Biochemist: The target is a DUF4031 domain-containing protein from Actinomycetota.

Target sequence: MLLIDRPIFHRDGRRFAHLISDLSLDELHDGARRLGLDRSFHRDHYDIPEEYVGEVLAAGVHQVDPREIVHALRRAGLRASRLQR

Starting minibinder sequence: SNAKARGNASQEVMDDLVDINEILIDDGTITSVADIRYYVDFWADLYGLSEKQQRELEAIVRERLAQ

Predicted complex (target, then binder):
């Protein structure tokens, strides 16, 4: 399942959200391609500009809190917490 | 007891916030101490961190940024 948080993160005067998969990077990249995203991949997520979040939600991507993003990544084995090591 | 009601963020919340801030370091959202303070203040308000927990989170994120 593709998950997105809220566009509350800002860099260089722009706001963005994080798009992730709770399953695999293959699902994430396939979903990003269908959504017309060609860049902004960082290890385990895509950065979604604030102005595009509405379109991503309209495509059926589930919106979650930032804590749920890290929970999903851990369950999928896509990110290990340093505190868990 | 008053301790559970006040500063009621769990260790799970604190661990989650460390990982959230590490994501922000990894993607270049956090690049300075000012960025750390901005997001730590935001998380403290959103998740109800005590002043001690806020200081702990800031210290951890500063250490991670320095790596």

All structures and mutation effects here are computed predictions, not measurements.

What do the binder mutations Y39T and Q67E do to predicted affinity?

Structural biologist: They lower it. Binder Y39 rests against target F9 and hydrogen-bonds to the target's H10 backbone, while Q67 has no stable contact. The variant cannot be placed reliably. Threonine may be too short to replace tyrosine, though the mutations' effects aren't separated.

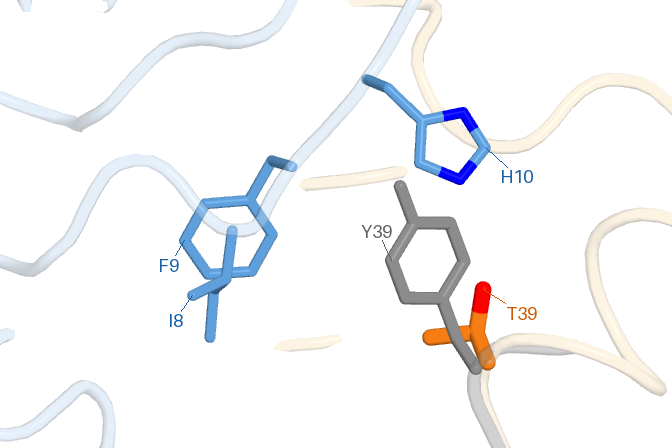
Y39T near target I8, F9 and H10, with the old side chain gray, the new orange and target residues blue. Throughout, dashed lines are the polar contacts of just the one model drawn; the text counts only contacts that most of the models share.

Biochemist: Describe the change in predicted affinity from D19L, D26W and Y47M.

Structural biologist: It falls sharply, and no convincing complex emerges. Binder D19 forms a salt bridge with target R74, D26 pairs with target R43 and R79, and Y47 lies against target R67. Removing acids beside these arginines may hurt, but no single mutation can be blamed.

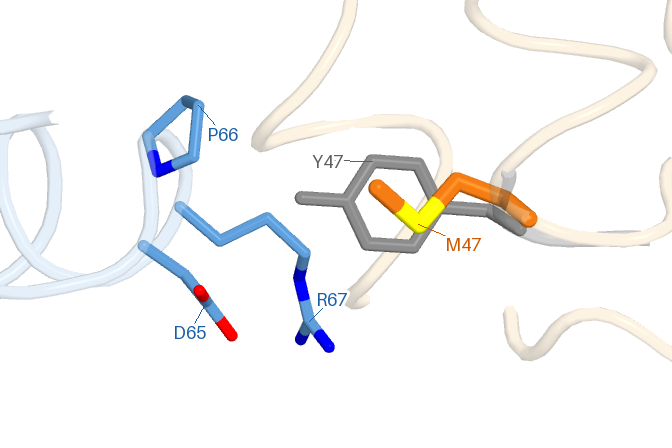
Y47M overlaid on the earlier pose, near target D65, P66 and R67.

Biochemist: Is V13D with D27Y likely to harm binding?

Structural biologist: Yes, severe harm is predicted. Binder V13 touches target R67, while D27 pairs with target R11 and hydrogen-bonds to target H18 and H45. A bulky tyrosine may not suit that polar site, although the variant's placement is too uncertain to tell.

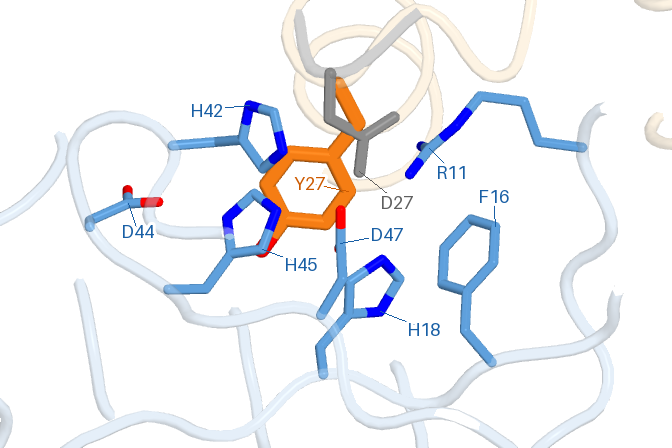
D27Y overlaid on the earlier pose, near target R11, H18, H42 and H45.

Biochemist: How do D16Y and D27W affect the thermodynamic favourability of binding?

Structural biologist: It is predicted to go down. Binder D16's salt bridges to target R67 and R74 give way to Y16 hydrogen bonds with target R6 and D65. W27 trades the aspartate's polar bonds for packing against target residues including F9, H18 and H45. The binder shifts, and its D19 switches from target R74 to R67.

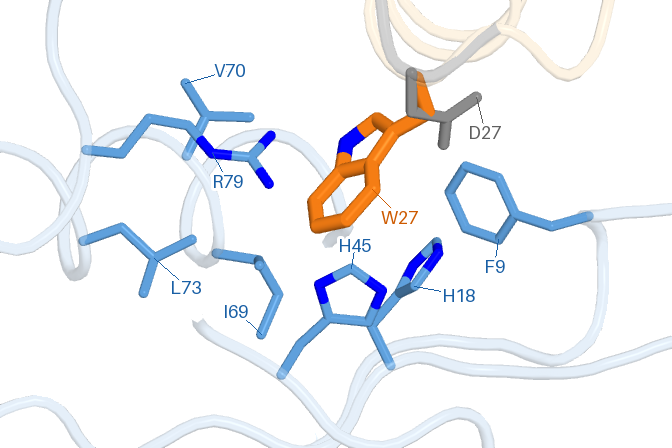
D27W in the new pose, near target F9, H18, H45, I69 and R79.

Biochemist: Is binding preserved in the N21S variant?

Structural biologist: No, predicted binding is greatly reduced, with no dependable pose. Binder N21 has no persistent target contact, so the contacts don't explain this.

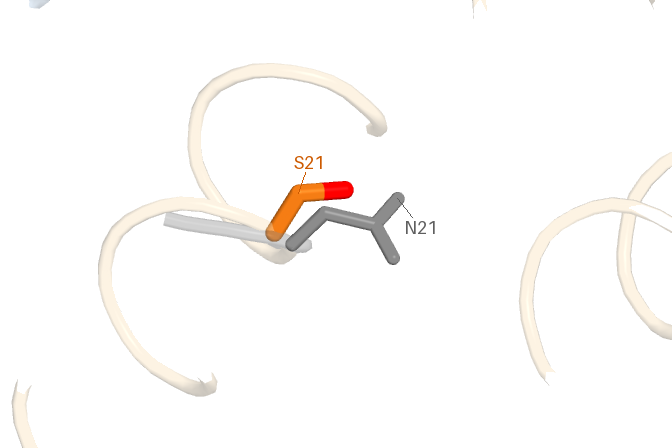
N21S overlaid on the earlier pose, with no target residue close enough to draw.

Biochemist: Is binding preserved, improved or reduced following D19L and A44G?

Structural biologist: Improved, in the prediction, so this variant replaces the starting design as the running best. Binder L19 gives up the salt bridge but nestles against target V70, R74, R79 and S81, and binder E22 gains hydrogen bonds to target S81 and R82. Leucine may suit the arginines' hydrocarbon stems. Binder position 44 makes no lasting contact either way, but could contribute indirectly.

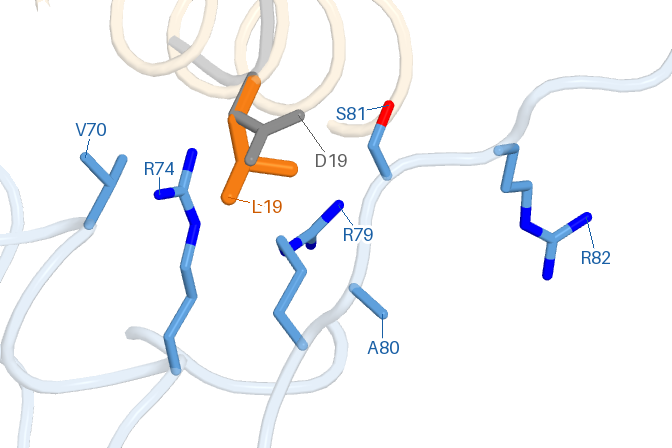
D19L near target V70, R74, R79 and S81.

Biochemist: What do L19D, I23L and L24M do to predicted affinity?

Structural biologist: They raise it, giving a new running best that retains G44. Binder D19 recovers its salt bridge to target R74. Where I23 touched target R79, L23 also reaches target H18 and H45, perhaps because leucine branches farther from the backbone. M24, like the leucine before it, meets target F9. This variant alone can't apportion the credit.

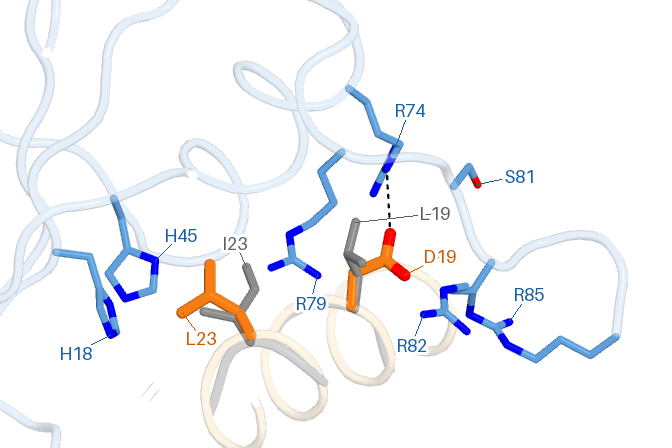
L19D and I23L near target H18, H45, R74 and R79.

Biochemist: Describe how predicted affinity changes with D26E, D27E and R64L.

Structural biologist: It falls steeply. Binder E26 keeps the salt bridges to target R43 and R79, while E27 still hydrogen-bonds to target H18 and H45 but loses the salt bridge to R11. L64 settles against target R82, which R64 only grazed. The longer acids may fit less well, though their effect isn't isolated.

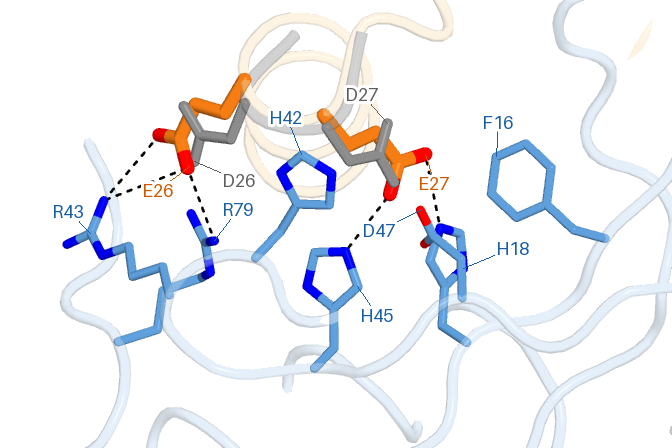
D26E and D27E near target H18, R43, H45 and R79.

Biochemist: Are V13D and Y47H likely to be harmful?

Structural biologist: Yes, predicted binding is much weaker, with no trustworthy placement. Binder V13 and Y47 both lean on target R67, and Y47 hydrogen-bonds to target D65. An acid might seem a natural partner for arginine, but this patch may depend more on nonpolar packing.

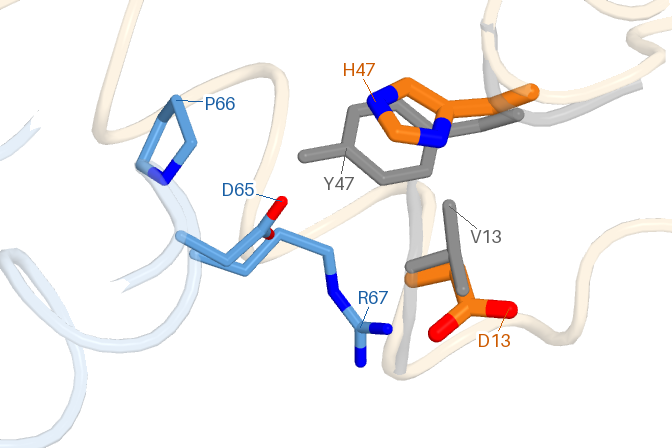
V13D and Y47H overlaid on the earlier pose, near target D65, P66 and R67.

Biochemist: How is the favourability of binding affected by L23I?

Structural biologist: The computed favourability drops a long way. Binder I23 keeps target H18 and R79 but loses H45. This lone reversal supports leucine's contribution to the earlier gain, and since the residues are isomers, shape is the likely reason.

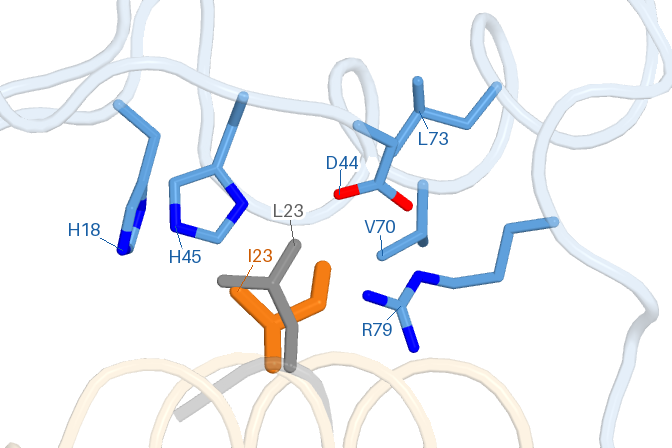
L23I near target H18, H45 and R79.

Biochemist: Is binding preserved in the R64W variant?

Structural biologist: No, it is predicted to be far weaker. Binder R64 brushes target R82 and R85, whereas W64 only skims R85. Binder D19 and E22 actually gain polar interactions, so the contacts offer no clear explanation.

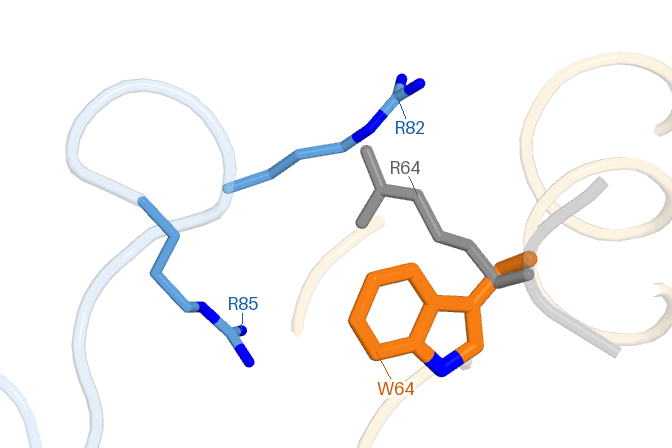
R64W near target R82 and R85.

Biochemist: Is binding preserved, improved or reduced following V13D and L23R?

Structural biologist: Heavily reduced, by prediction, and the pose is unresolved. Binder L23 sits against target H18, H45 and R79, where arginine could bring crowding and charge repulsion. However, V13D also alters the contact with target R67, and every variant carrying it fares badly.

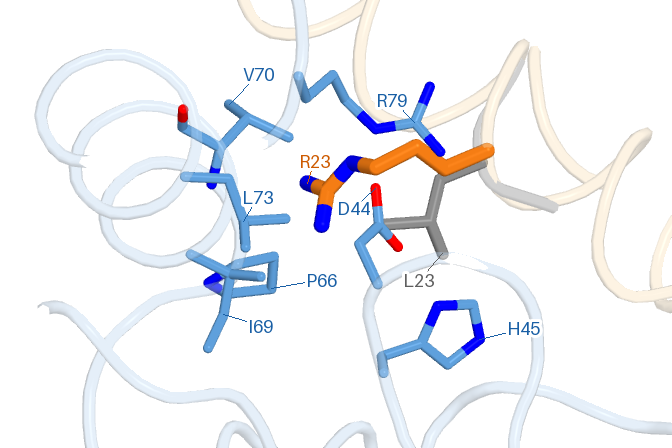
L23R overlaid on the earlier pose, near target H45, L73 and R79.

Biochemist: What does Y39F do to predicted affinity?

Structural biologist: It lowers it greatly, leaving no reliable complex. Phenylalanine keeps the ring but lacks the hydroxyl, suggesting that binder Y39's hydrogen bond to the target's H10 backbone is an important anchor.

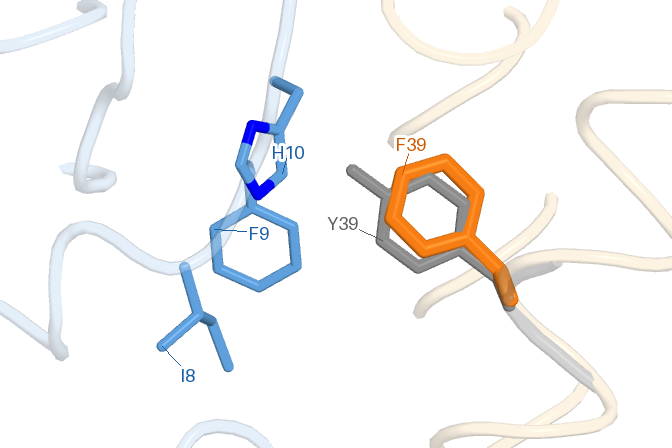
Y39F overlaid on the earlier pose, near target I8, F9 and H10.

Biochemist: Describe the change in predicted affinity from G28Q.

Structural biologist: It falls sharply. Either residue in this binder loop only grazes target R11, but neighbouring D27 loses its salt bridge to that arginine. That needn't be the cause: glycine may allow a backbone turn that glutamine strains.

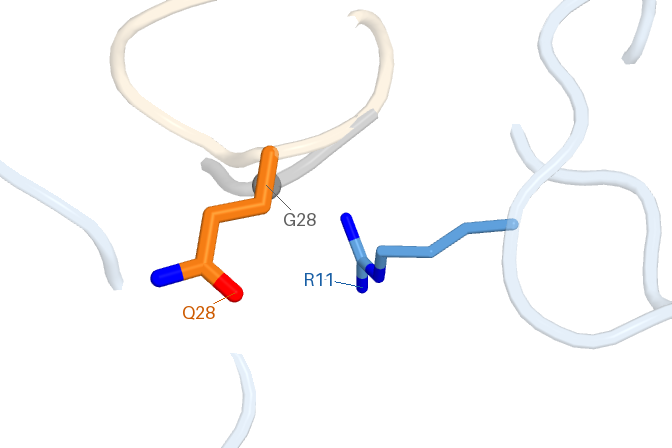
G28Q near target R11.

Biochemist: Is E22F likely to harm binding?

Structural biologist: No, it is predicted to help, and becomes the running best. Binder F22 lies against target R82, as E22 did, and an aromatic face may offer arginine a better surface. The gain comes despite losing binder Y47's hydrogen bond to target D65 and D27's salt bridge to target R11, so neither appears essential.

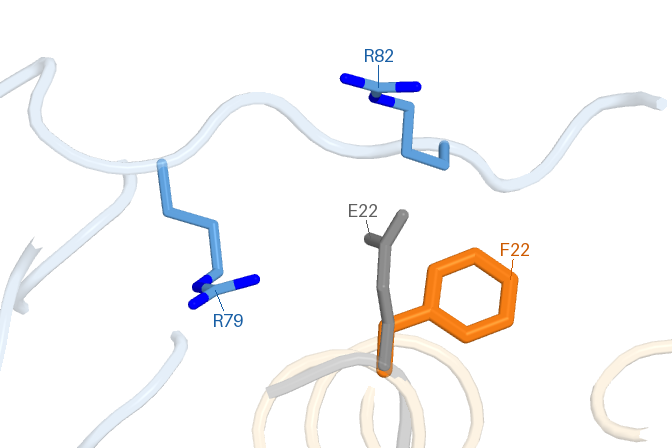
E22F near target R79 and R82.

Biochemist: How do D16V and Y39W affect the favourability of binding?

Structural biologist: The modelled favourability plunges, and the binder's position becomes uncertain. Valine cannot reproduce binder D16's salt bridges to target R67 and R74 or its hydrogen bond to H71. Tryptophan lacks Y39's hydroxyl for bonding to target H10. Either loss could be responsible.

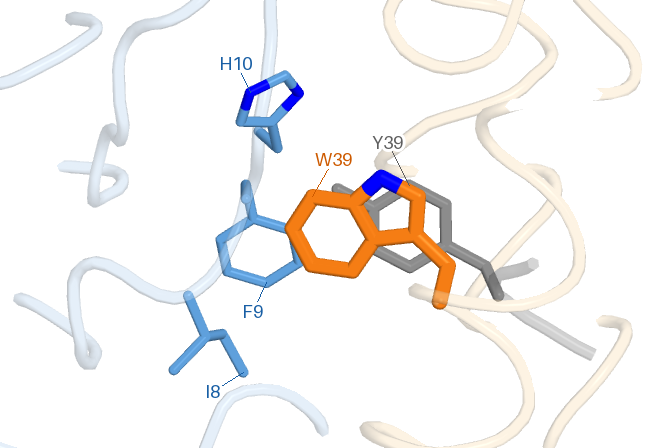
Y39W near target I8, F9 and H10.

Biochemist: Is binding preserved with E12A, Y38V and Y47W?

Structural biologist: No, a large reduction is expected, with no credible pose. Binder E12 only brushes target R67 and H71, as Y38 does target H10. Y47 has firmer contact with target R67, so the larger tryptophan is a suspect, though an unproven one.

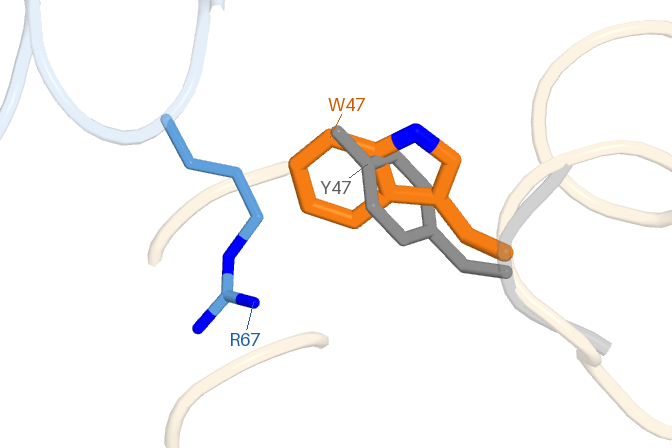
Y47W overlaid on the earlier pose, near target R67.

Biochemist: Is binding preserved, improved or reduced following V18R, M24L and R64Y?

Structural biologist: Greatly reduced, in the prediction. Binder V18's packing against target L83 dwindles to glancing contacts with R18. L24 still meets target F9, and Y64 trades R64's proximity to target R43 and R82 for contact with R85. Losing a nonpolar contact while adding positive charge at binder position 18 may outweigh that relief.

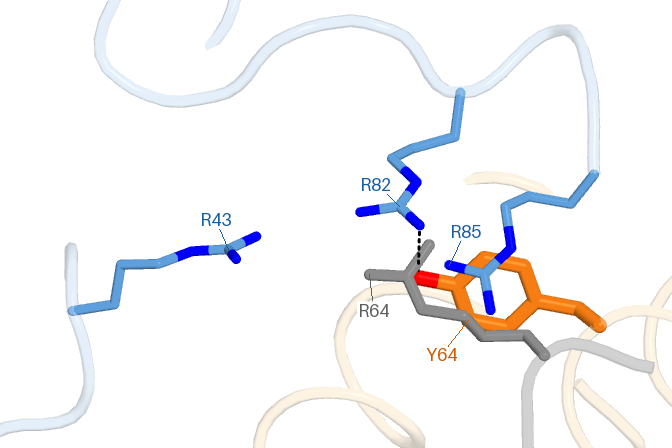
R64Y near target R43, R82 and R85.

Biochemist: Which design is best overall?

Structural biologist: The one carrying E22F, I23L, L24M and A44G, whose predicted binding is far better than the starting design's.

Final sequence: SNAKARGNASQEVMDDLVDINFLMIDDGTITSVADIRYYVDFWGDLYGLSEKQQRELEAIVRERLAQ

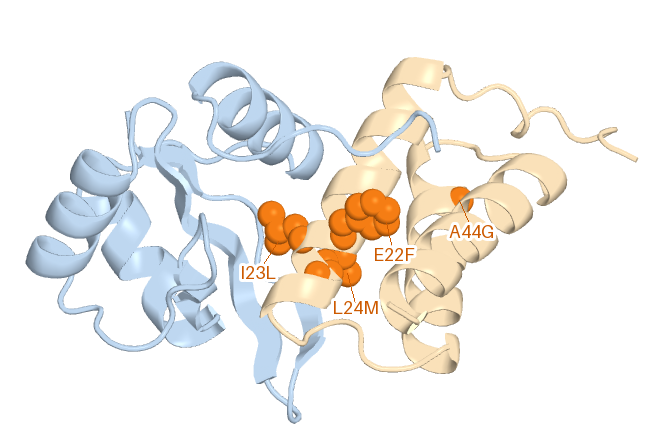
The final complex, with the target pale blue, the binder pale orange and side chains that differ from the start as orange spheres.

Biochemist: What does this target want from a binder?

Structural biologist: The predictions favour a first helix combining short acids with well-shaped nonpolar residues. Binder D16, D19 and D26 pair with the target's arginines, and D27 hydrogen-bonds to target H18 and H45, although position 19 also accommodates leucine. Alongside them, the favoured choices are phenylalanine at 22 against target R82 and leucine at 23 against target H18, H45 and R79. Binder V13, V18, I20 and M24 supply further packing.

On the second helix, they favour tyrosine at 39 for the target's H10 backbone, with aromatic F42, W43 and Y47 covering target I8, F9, P66 and R67. Binder M24 and G44 are retained without separate evidence of benefit.

The predictions discourage larger residues at binder position 27 and charges at 13, 18 or 23, though that evidence comes from combined mutations. They also favour keeping binder N21, G28 and R64, where single mutations are costly despite little direct contact with the target.